The target is RusA from Cereibacter, an endodeoxyribonuclease that cuts Holliday junctions, the four-way DNA structures formed in recombination; the chain shown may be only one domain of it.

Target sequence: MTVAFPCRIELPWPPKELSPNARPHRMVLAKRKREYRADCAWLAKAACGKLNAQRAELRFTFRPPDRKGRDKDNMIASIKAGIDGLADALGVDDRRFEMDFEIGEPVKNGAVIVEVTPA

The binder is an antibody Fv, a heavy variable domain (H:) paired with a light one (L:). Each chain is numbered straight through from its first residue, not by an antibody scheme.

Starting design: VH: QVQLQQSGAELVRPGTSVKMSCKAAGYTSFDNIIGWIKQRPGHGLEWIGDINLLNGEANYNEKFKVKATLTADTSSVTAYMQLSSLTSEDSAIYYCTRVGEGLETYWGQGTLVTVSA VL: DIVMTQSPSSLAMSVGQKVTLSCKSSQSLYSEDDKDNLLAWYQQKPGQSPKMLVYFASTRASGVPDRFIGSGSGTDFTLTISSVQAEDLADYFCQQIYTVAETFGAGTKLELK

The predicted pose of the binder on its target:
């Protein structure tokens, strides 16, 4: 089965501990980063698999869990471990990602939609 | 494969300051926070504080907020701790610590500080 | 601050014996968000830095022998050494990581007969 591009990955909303504003114990932070990275890698592997490319274009749509105001830069920072997971699964160094970020409509529990195109 | 390398032992006089270092092997996407722990015989292990190597943000145990100052040099991947107004109660081994990828905590070899009149 | 109380303060055992070390916290260390008890155990051999044995109450750190078993929940925790070896001569400390201001127990000294 071949993968049609752009392939779509639905990531879970990042745990609250990954927010730049959070102050968890460093062991808890480490656990949450490890878990989120692994979850995102698994989802990317299932949806896209390893890319046959040196670079990739990634389009992120944040769908927050509620309508509370949120800083876009903080949301991007909160998914850094997830982006590392995408790099793991897609087989492309994250420095070779061309990333674009937008905010979409809220959804229960939140989600981060990623559309991936080999470049 | 040394994860954390601490500076050497210090013999210092009361009322002075000392600055010690903790060099990490490198940055990771996982954990870039260095913790600091004091060990004296009869007083066990005490957390002094921690510092984020990437942004210099520190948390302190209230007991040490005046005594200790944590800084970081992002380019050399090095954390520093300065102890001020030294007394004999500051004579201890000071460890730096870091959480590893497997969630275990690595400890440096320790820096012995001896405050002698 | 969360107070960590360890018992016994010292213990003498023969090789092959089972050792049980106790650690009690002044408040629950169970985290609903993490679904884990936020407690670690360390071993410190004479002249060496502490080494982590167990984190999250029951998870052995990499490379730690199977004879080291962490258990317990809430406020009551134990470290069991199922068959003590000569190289297990050390001080043993528990640590809460429930708050940023982590605290340690006073330790248990394990001596071999």
């Amino acid at each position: 089965m071949t993968v049609a591009f752009p392939c779509r990955i639905e990531l879970p909303w990042p745990p609250k501990e990954l927010s730049p504003n959070a102050r968890p114990h460093r062991m808890v932070l480490a656990k949450r980063k490890r878990e989120y990275r692994a979850d995102c890698a698994w989802l990317a592997k299932a949806a896209c698999g390893k890319l046959n490319a040196q670079r990739a274009e990634l389009r992120f749509t944040f769908r927050p869990p509620d309508r509370k105001g949120r800083d876009k830069d903080n949301m991007i920072a909160s998914i850094k471990a997830g982006i590392d997971g995408l790099a793991d699964a897609l087989g492309v160094d994250d420095r070779r990602f061309e990333m674009d970020f937008e905010i979409g409509e809220p959804v229960k529990n939140g989600a981060v939609i990623v559309e991936v195109t080999p470049a | 494969q040394v994860q954390l390398q601490q500076s050497g032992a210090e013999l210092v006089r009361p009322g002075t300051s000392v600055k010690m270092s903790c060099k990490a092997a490198g940055y990771t996407s996982f954990d870039n926070i260095i913790g600091w722990i004091k060990q004296r015989p009869g007083h066990g292990l005490e957390w002094i504080g921690d510092i984020n190597l990437l942004n210099g943000e520190a948390n302190y145990n209230e007991k040490f907020k005046v005594k200790a100052t944590l800084t970081a040099d992002t380019s050399s991947v090095t954390a520093y701790m300065q102890l001020s107004s030294l007394t004999s109660e500051d004579s201890a081994i000071y460890y730096c610590t870091r959480v590893g990828e497997g969630l275990e905590t690595y400890w440096g070899q320790g820096t012995l500080v001896t405050v002698s009149a | 601050d969360i107070v960590m109380t360890q018992s016994p303060s010292s213990l003498a055992m023969s090789v092959g014996q089972k050792v049980t070390l106790s650690c009690k916290s002044s408040q629950s260390l169970y985290s609903e968000d993490d679904k884990d008890n936020l407690l670690a155990w360390y071993q410190q051999k004479p002249g060496q830095s502490p080494k982590m044995l167990v984190y999250f109450a029951s998870t052995r750190a990499s490379g730690v022998p199977d004879r080291f078993i962490g258990s317990g929940s809430g406020t009551d925790f134990t470290l069991t050494i199922s068959s003590v070896q000569a190289e297990d001569l050390a001080d043993y400390f528990c640590q809460q990581i429930y708050t940023v201001a982590e605290t340690f127990g006073a330790g248990t000294k394990l001596e071999l007969k």

Everything here, structures and binding effects alike, is calculated; no experiment stands behind it. Residues prefixed H: or L: are the binder's, and those without a prefix are the target's.

The site is mostly one strongly basic helix, Arg26 to Arg37, with the loop Arg23 to His25 before it and Lys16 and Glu17 on a neighboring helix. Among the positive charges lie a few greasy spots: Met27, Val28, Leu29 and Ala30. In the starting design, H:Ile33, H:Val99 and H:Leu103 cover the helix from one side. L:Leu38, L:Met52, L:Tyr55, L:Phe56 and L:Ile97 gather around Met27 and Val28, while acidic residues of the first light-chain loop face Lys16, Lys31 and Arg32. Each trial edits the working design, the best so far.

Trial 1. In CDR-H1, H:isoleucine 34 to glutamine; in CDR-H3, H:valine 99 to tyrosine. Isoleucine 34 only grazes Arg26, while valine 99 packs against Arg26 and Met27. Does a larger, more polar pair suit this spot?

Prediction: binding is much weaker, and the working design stays as it is. The model settles on no reliable pose, so new contacts cannot be read. Perhaps the small greasy valine fits beside Met27 in a way the bulkier tyrosine does not.

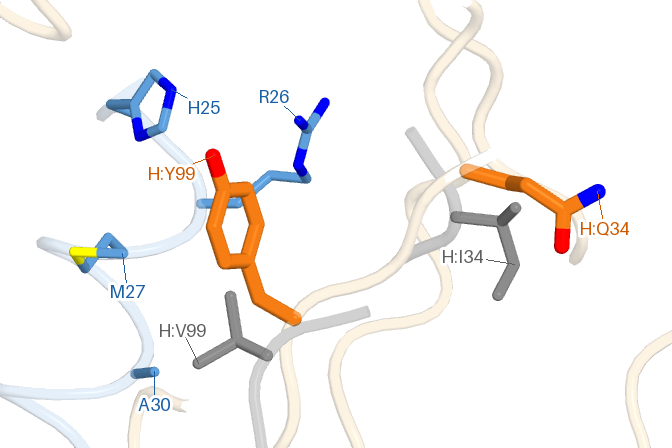
Close-up of H:valine 99 to tyrosine and H:isoleucine 34 to glutamine, old side chains gray, new ones orange, and target residues His25, Arg26, Met27 and Ala30 blue. In every panel, a dashed line is a polar contact in that particular model; the discussion ignores those that don't recur across predictions.

Trial 2. Two edits fall in CDR-L3: L:threonine 99 to glutamate and L:glutamate 102 to glutamine. Threonine 99 lightly touches His25, and glutamate 102 hydrogen-bonds to it. What follows when one negative charge is added and another removed?

Prediction: the pair is computed to be highly unfavorable, so neither edit is kept. No dependable pose emerges. The total charge is unchanged, so charge count alone cannot explain the loss; where the charge sits may matter.

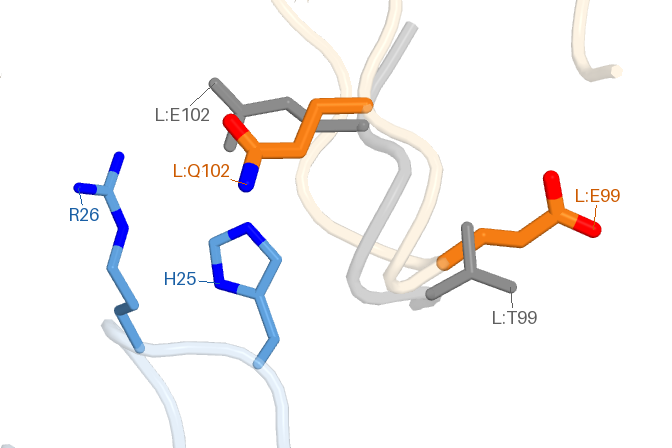
Close-up of L:glutamate 102 to glutamine and L:threonine 99 to glutamate, with target residues His25 and Arg26.

Trial 3. L:leucine 38 to isoleucine in CDR-L1 joins L:isoleucine 97 to valine in CDR-L3. Leucine 38 packs on Val28; isoleucine 97 packs on His25 and Met27. Can two greasy residues be reshaped this gently?

Prediction: the edited design is inferior by the computed score, and the working design stands. Its pose is too uncertain to show what the new side chains touch. Both edits stay greasy, so a change of shape is the likeliest cause, but the trial does not say at which position.

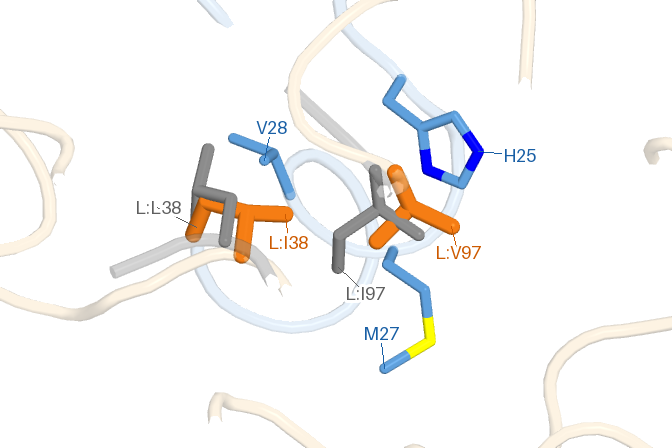
Close-up of L:isoleucine 97 to valine and L:leucine 38 to isoleucine, with target residues His25, Met27 and Val28.

Trial 4. H:valine 99 to serine in CDR-H3 comes with L:isoleucine 97 to glutamate in CDR-L3. Valine 99 rests on Arg26 and Met27, isoleucine 97 on His25 and Met27. Would polar and charged groups serve better on this basic surface?

Prediction: the two edits together are predicted to be severely damaging, and they are dropped. The pose cannot be trusted. A plausible reason is that both take greasy surface away from Met27, which has no charge to offer in return.

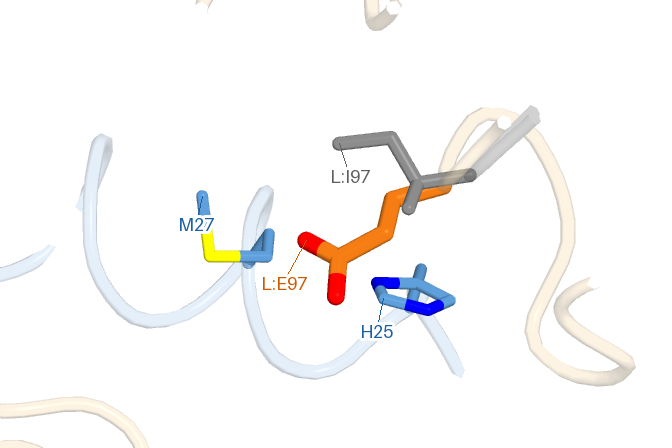
Close-up of L:isoleucine 97 to glutamate, the variant laid onto the earlier design's pose, with target residues His25 and Met27.

Trial 5. The edits are H:aspartate 50 to tryptophan in CDR-H2 and L:tyrosine 55 to phenylalanine in the light framework. Aspartate 50 slightly touches Arg26; tyrosine 55 packs on Met27. Is more aromatic, less polar surface an improvement?

Prediction: binding is weaker, and the working design does not change. Again the modelled placement is unreliable. Losing a negative charge near Arg26 may contribute, though the two edits are not separated.

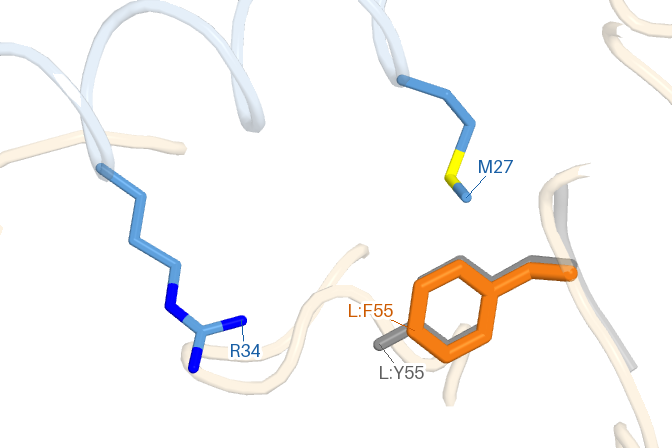
Close-up of L:tyrosine 55 to phenylalanine, with target residues Met27 and Arg34.

Trial 6. H:phenylalanine 30 to tyrosine in CDR-H1 is paired with L:aspartate 34 to asparagine in CDR-L1. Phenylalanine 30 packs on Arg34, and its backbone hydrogen-bonds to Lys33. Aspartate 34 forms a salt bridge with Arg32 and a backbone hydrogen bond to Lys31, but lies close to the like-charged Glu17. What does the exchange bring?

Prediction: this pair is predicted to strengthen binding, and both edits join the working design. Tyrosine 30 now packs on Ala30, Lys33, Arg34 and Arg37 and keeps its backbone bond. Asparagine 34 hydrogen-bonds to both Glu17 and Arg32 and keeps the backbone bond to Lys31. Relief of the repulsion from Glu17 may help, but the gain belongs to the pair.

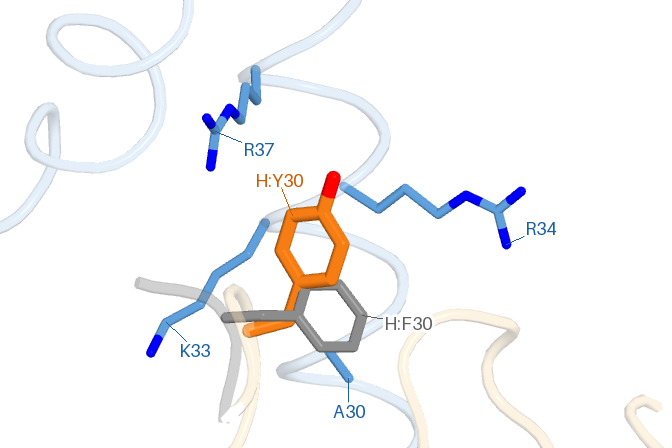
Close-up of H:phenylalanine 30 to tyrosine, with target residues Ala30, Lys33, Arg34 and Arg37.

Trial 7. H:threonine 97 to tyrosine in CDR-H3 accompanies L:isoleucine 97 to leucine in CDR-L3. Threonine 97 hydrogen-bonds to Arg26 through both side chain and backbone; isoleucine 97 packs on His25 and Met27. Do larger or reshaped side chains hold on better?

Prediction: the combination is computed to be unfavorable, so the working design is retained. Tyrosine 97 packs on Arg26 and keeps a hydrogen bond, but the backbone bond goes. Leucine 97 touches the same residues as before. L:Phe56 gains Met27 and L:Glu102 a salt bridge with Arg26, while H:Tyr30 loses Ala30. These contacts do not explain the drop.

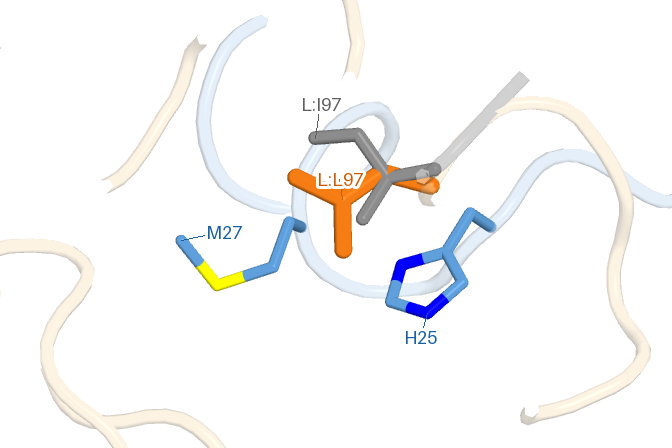
Close-up of L:isoleucine 97 to leucine, with target residues His25 and Met27.

Trial 8. H:leucine 103 to tyrosine in CDR-H3 is tried with L:phenylalanine 56 to aspartate in CDR-L2. Leucine 103 packs on Ala30, Lys31 and Arg34; phenylalanine 56 packs on Lys31. Is a charge facing Lys31 worth more than an aromatic ring?

Prediction: the two edits are predicted to weaken binding, and neither is carried forward. Aspartate 56 does form a salt bridge with Lys31, and L:Glu102 forms one with Arg26. Yet tyrosine 103 loses Ala30, and L:Asn34 loses its backbone bond to Lys31. Perhaps the new charge does not repay the greasy surface given up.

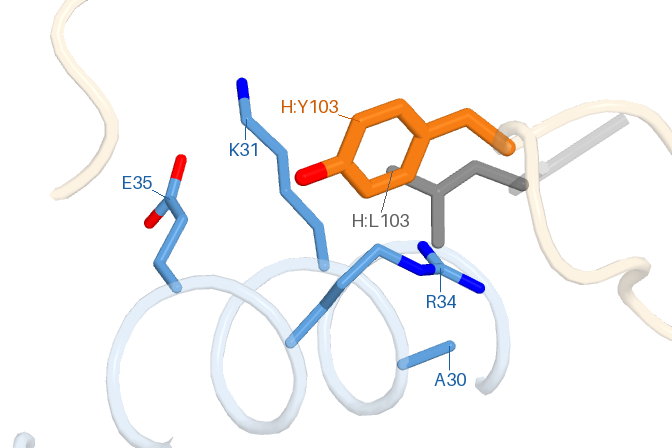
Close-up of H:leucine 103 to tyrosine, with target residues Ala30, Lys31, Arg34 and Glu35.

Trial 9. H:valine 99 to arginine in CDR-H3 goes with L:aspartate 33 to asparagine in CDR-L1. Valine 99 packs on Arg26 and Met27. Aspartate 33 forms a salt bridge with Lys16 and a backbone hydrogen bond to Arg32, with Glu17 nearby. Asparagine suited position 34 in company; does it suit 33?

Prediction: the edited design is far inferior by the computed score, and the working design holds. No pose is firm enough to interpret. Both edits make the binder more positive against a basic site, which is a likely reason.

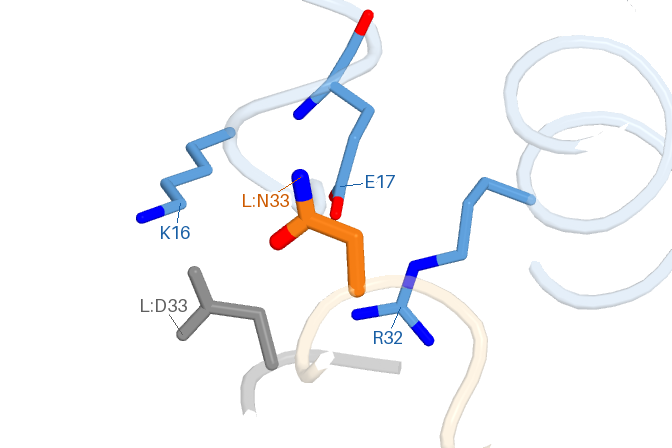
Close-up of L:aspartate 33 to asparagine, the variant laid onto the earlier design's pose, with target residues Lys16, Glu17 and Arg32.

Trial 10. Both edits are in CDR-L3: L:isoleucine 97 to aspartate and L:threonine 99 to glycine. Isoleucine 97 packs on His25 and Met27, and threonine 99 just reaches His25. Can a shorter acid work at position 97?

Prediction: the pair is predicted to be strongly damaging, and it is set aside. The model again offers no pose to rely on. As with glutamate 97, a charged group probably makes a poor partner for Met27, though glycine 99 may share the blame.

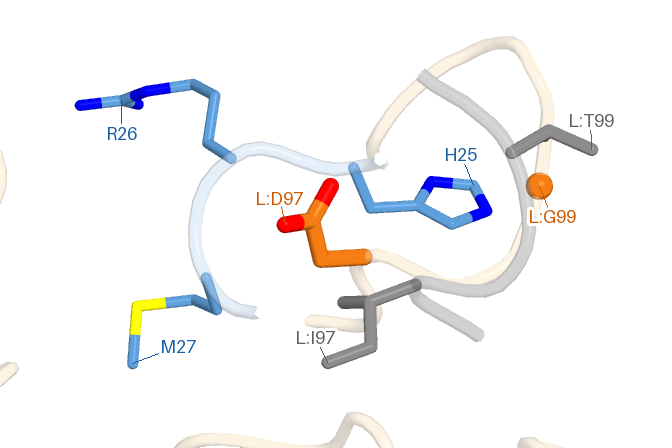
Close-up of L:isoleucine 97 to aspartate and L:threonine 99 to glycine, with target residues His25, Arg26 and Met27.

Trial 11. L:tyrosine 55 to glutamate in the framework is combined with L:isoleucine 97 to valine in CDR-L3. Tyrosine 55 packs on Met27; isoleucine 97 packs on His25 and Met27. Does valine 97 fare differently in this company?

Prediction: binding is stronger, and both edits enter the working design. Glutamate 55 scarcely meets Met27, while valine 97 keeps both its contacts. L:Phe56 gains Met27, L:Glu102 a salt bridge with Arg26, and H:Gly102 a backbone bond to Arg34; L:Asp33 and L:Asn34 lose backbone bonds. An extra negative charge near a basic helix may help, but the edits are not separated.

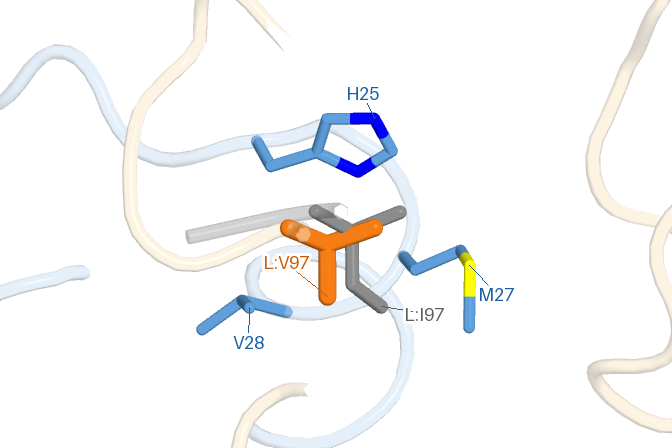
Close-up of L:isoleucine 97 to valine, with target residues His25, Met27 and Val28.

Trial 12. Two CDR-H1 edits come together: H:tyrosine 30 to glutamate and H:glycine 35 to phenylalanine. Tyrosine 30 packs on Ala30, Lys33 and Arg34, with a backbone bond to Lys33; glycine 35 just meets Arg26. Is an acid better than a ring among these charges?

Prediction: the edits are computed to be very unfavorable, and the working design is unaltered. Glutamate 30 gains a salt bridge with Lys33 but sits near the like-charged Asp84. Phenylalanine 35 packs on Arg26, while H:Ile33, H:Thr97 and H:Val99 all lose contacts there. The bulk added at 35 may push these neighbors aside.

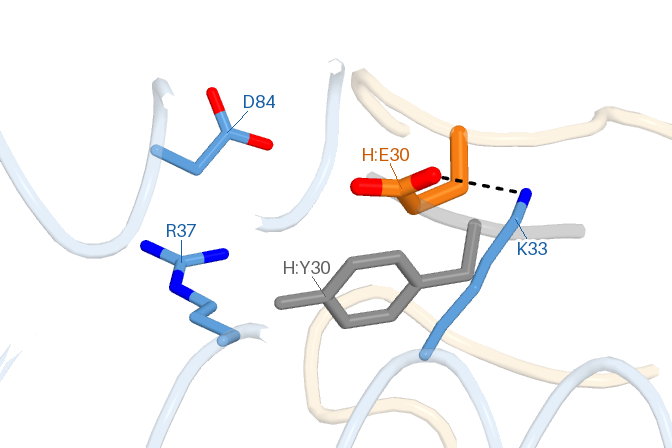
Close-up of H:tyrosine 30 to glutamate, the old binder laid onto the new pose, with target residues Lys33, Arg37 and Asp84.

Trial 13. H:leucine 103 to tyrosine in CDR-H3 returns, now with L:glutamate 102 to threonine in CDR-L3. Leucine 103 packs on Ala30, Lys31 and Arg34. Glutamate 102 packs on and hydrogen-bonds to His25 and forms a salt bridge with Arg26. Does tyrosine do better in this setting?

Prediction: binding is weaker, and neither edit is adopted. Tyrosine 103 packs on Ala30, Lys33 and Arg34 and adds a backbone bond to Arg34. Threonine 102 still packs on His25 but loses the hydrogen bond and the salt bridge. That lost charge pairing is a reasonable explanation, though not an isolated one.

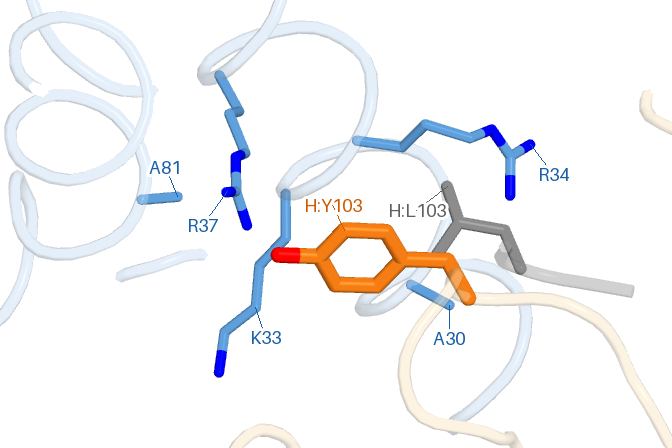
Close-up of H:leucine 103 to tyrosine, the old binder laid onto the new pose, with target residues Ala30, Lys33, Arg34, Arg37 and Ala81.

Trial 14. H:glycine 35 to glutamate in CDR-H1 is joined by L:phenylalanine 56 to histidine in CDR-L2. Glycine 35 lightly touches Arg26; phenylalanine 56 packs on Met27, Val28 and Lys31. Will a charge and a more polar ring be accepted?

Prediction: the pair is predicted to weaken binding greatly, and the working design remains. No trustworthy pose shows the new contacts. Histidine is more polar than phenylalanine, so it may suit Met27 and Val28 less well.

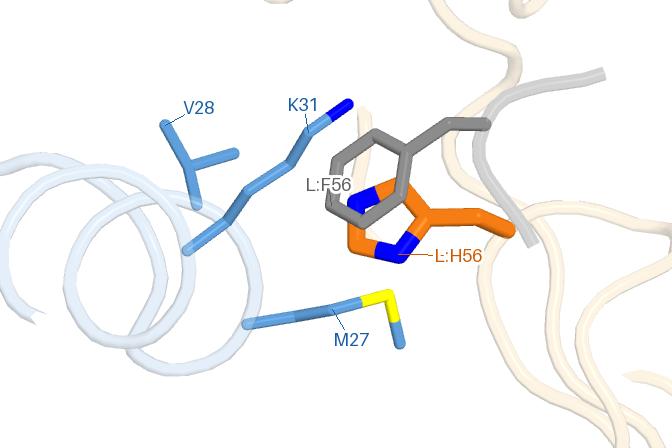
Close-up of L:phenylalanine 56 to histidine, with target residues Met27, Val28 and Lys31.

Trial 15. Both edits are in CDR-L1: L:serine 31 to aspartate and L:leucine 39 to valine. Serine 31 only brushes Glu17 and Arg32, and leucine 39 has no steady contact with the target. Does another acid help, with Glu17 so close?

Prediction: the two edits are predicted to be advantageous, and both are kept. Aspartate 31 forms a salt bridge with Arg32 despite the nearby like charge of Glu17; valine 39 still has no steady contact. The new charge pairing is the likelier source of the gain, but valine 39 is not ruled out.

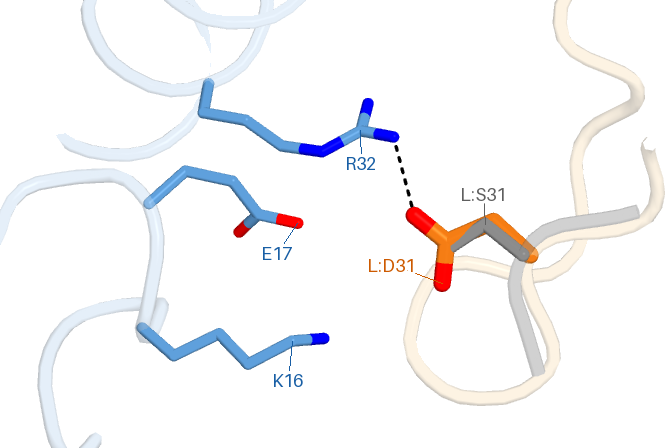
Close-up of L:serine 31 to aspartate, with target residues Lys16, Glu17 and Arg32.

The last working design is the overall best, and its predicted binding is much stronger than the start's. It carries H:tyrosine 30 and, in the light chain, aspartate 31, asparagine 34, valine 39, glutamate 55 and valine 97.

Final design: VH: QVQLQQSGAELVRPGTSVKMSCKAAGYTSYDNIIGWIKQRPGHGLEWIGDINLLNGEANYNEKFKVKATLTADTSSVTAYMQLSSLTSEDSAIYYCTRVGEGLETYWGQGTLVTVSA VL: DIVMTQSPSSLAMSVGQKVTLSCKSSQSLYDEDNKDNLVAWYQQKPGQSPKMLVEFASTRASGVPDRFIGSGSGTDFTLTISSVQAEDLADYFCQQVYTVAETFGAGTKLELK

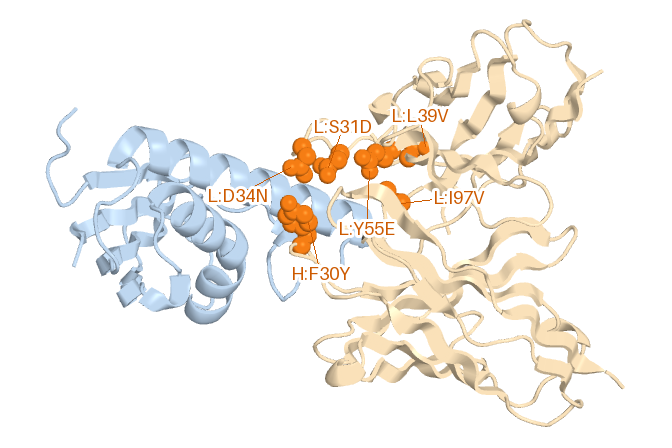
The whole final complex, target pale blue and binder pale orange, with the side chains that differ from the start as orange spheres.

What does this target want from a binder? The predictions favor small or medium greasy side chains over Met27 and its neighbors. H:Val99 is best left alone, since tyrosine, serine and arginine all came with large losses. At L:97, valine or isoleucine is favored; both acids came with large losses, leucine with a plain one, and valine itself did well only in its second pairing. L:Phe56 and H:Leu103 also look worth keeping, though their replacements never came alone.

Around this greasy center, the basic residues call for acids placed with care: L:Asp31 for Arg32, L:Asp33 for Lys16, L:Asp36 for Lys31 and Arg32, and L:Glu102 for Arg26 and His25. Near Glu17, a neutral polar residue such as L:Asn34 can serve as well. At H:30 an aromatic side chain, tyrosine in the best design, is favored over glutamate.

The predictions advise against acids at L:97, added positive charge facing the helix, and large or charged side chains at H:35. Because every trial joined two edits, these single-position lessons remain inferences.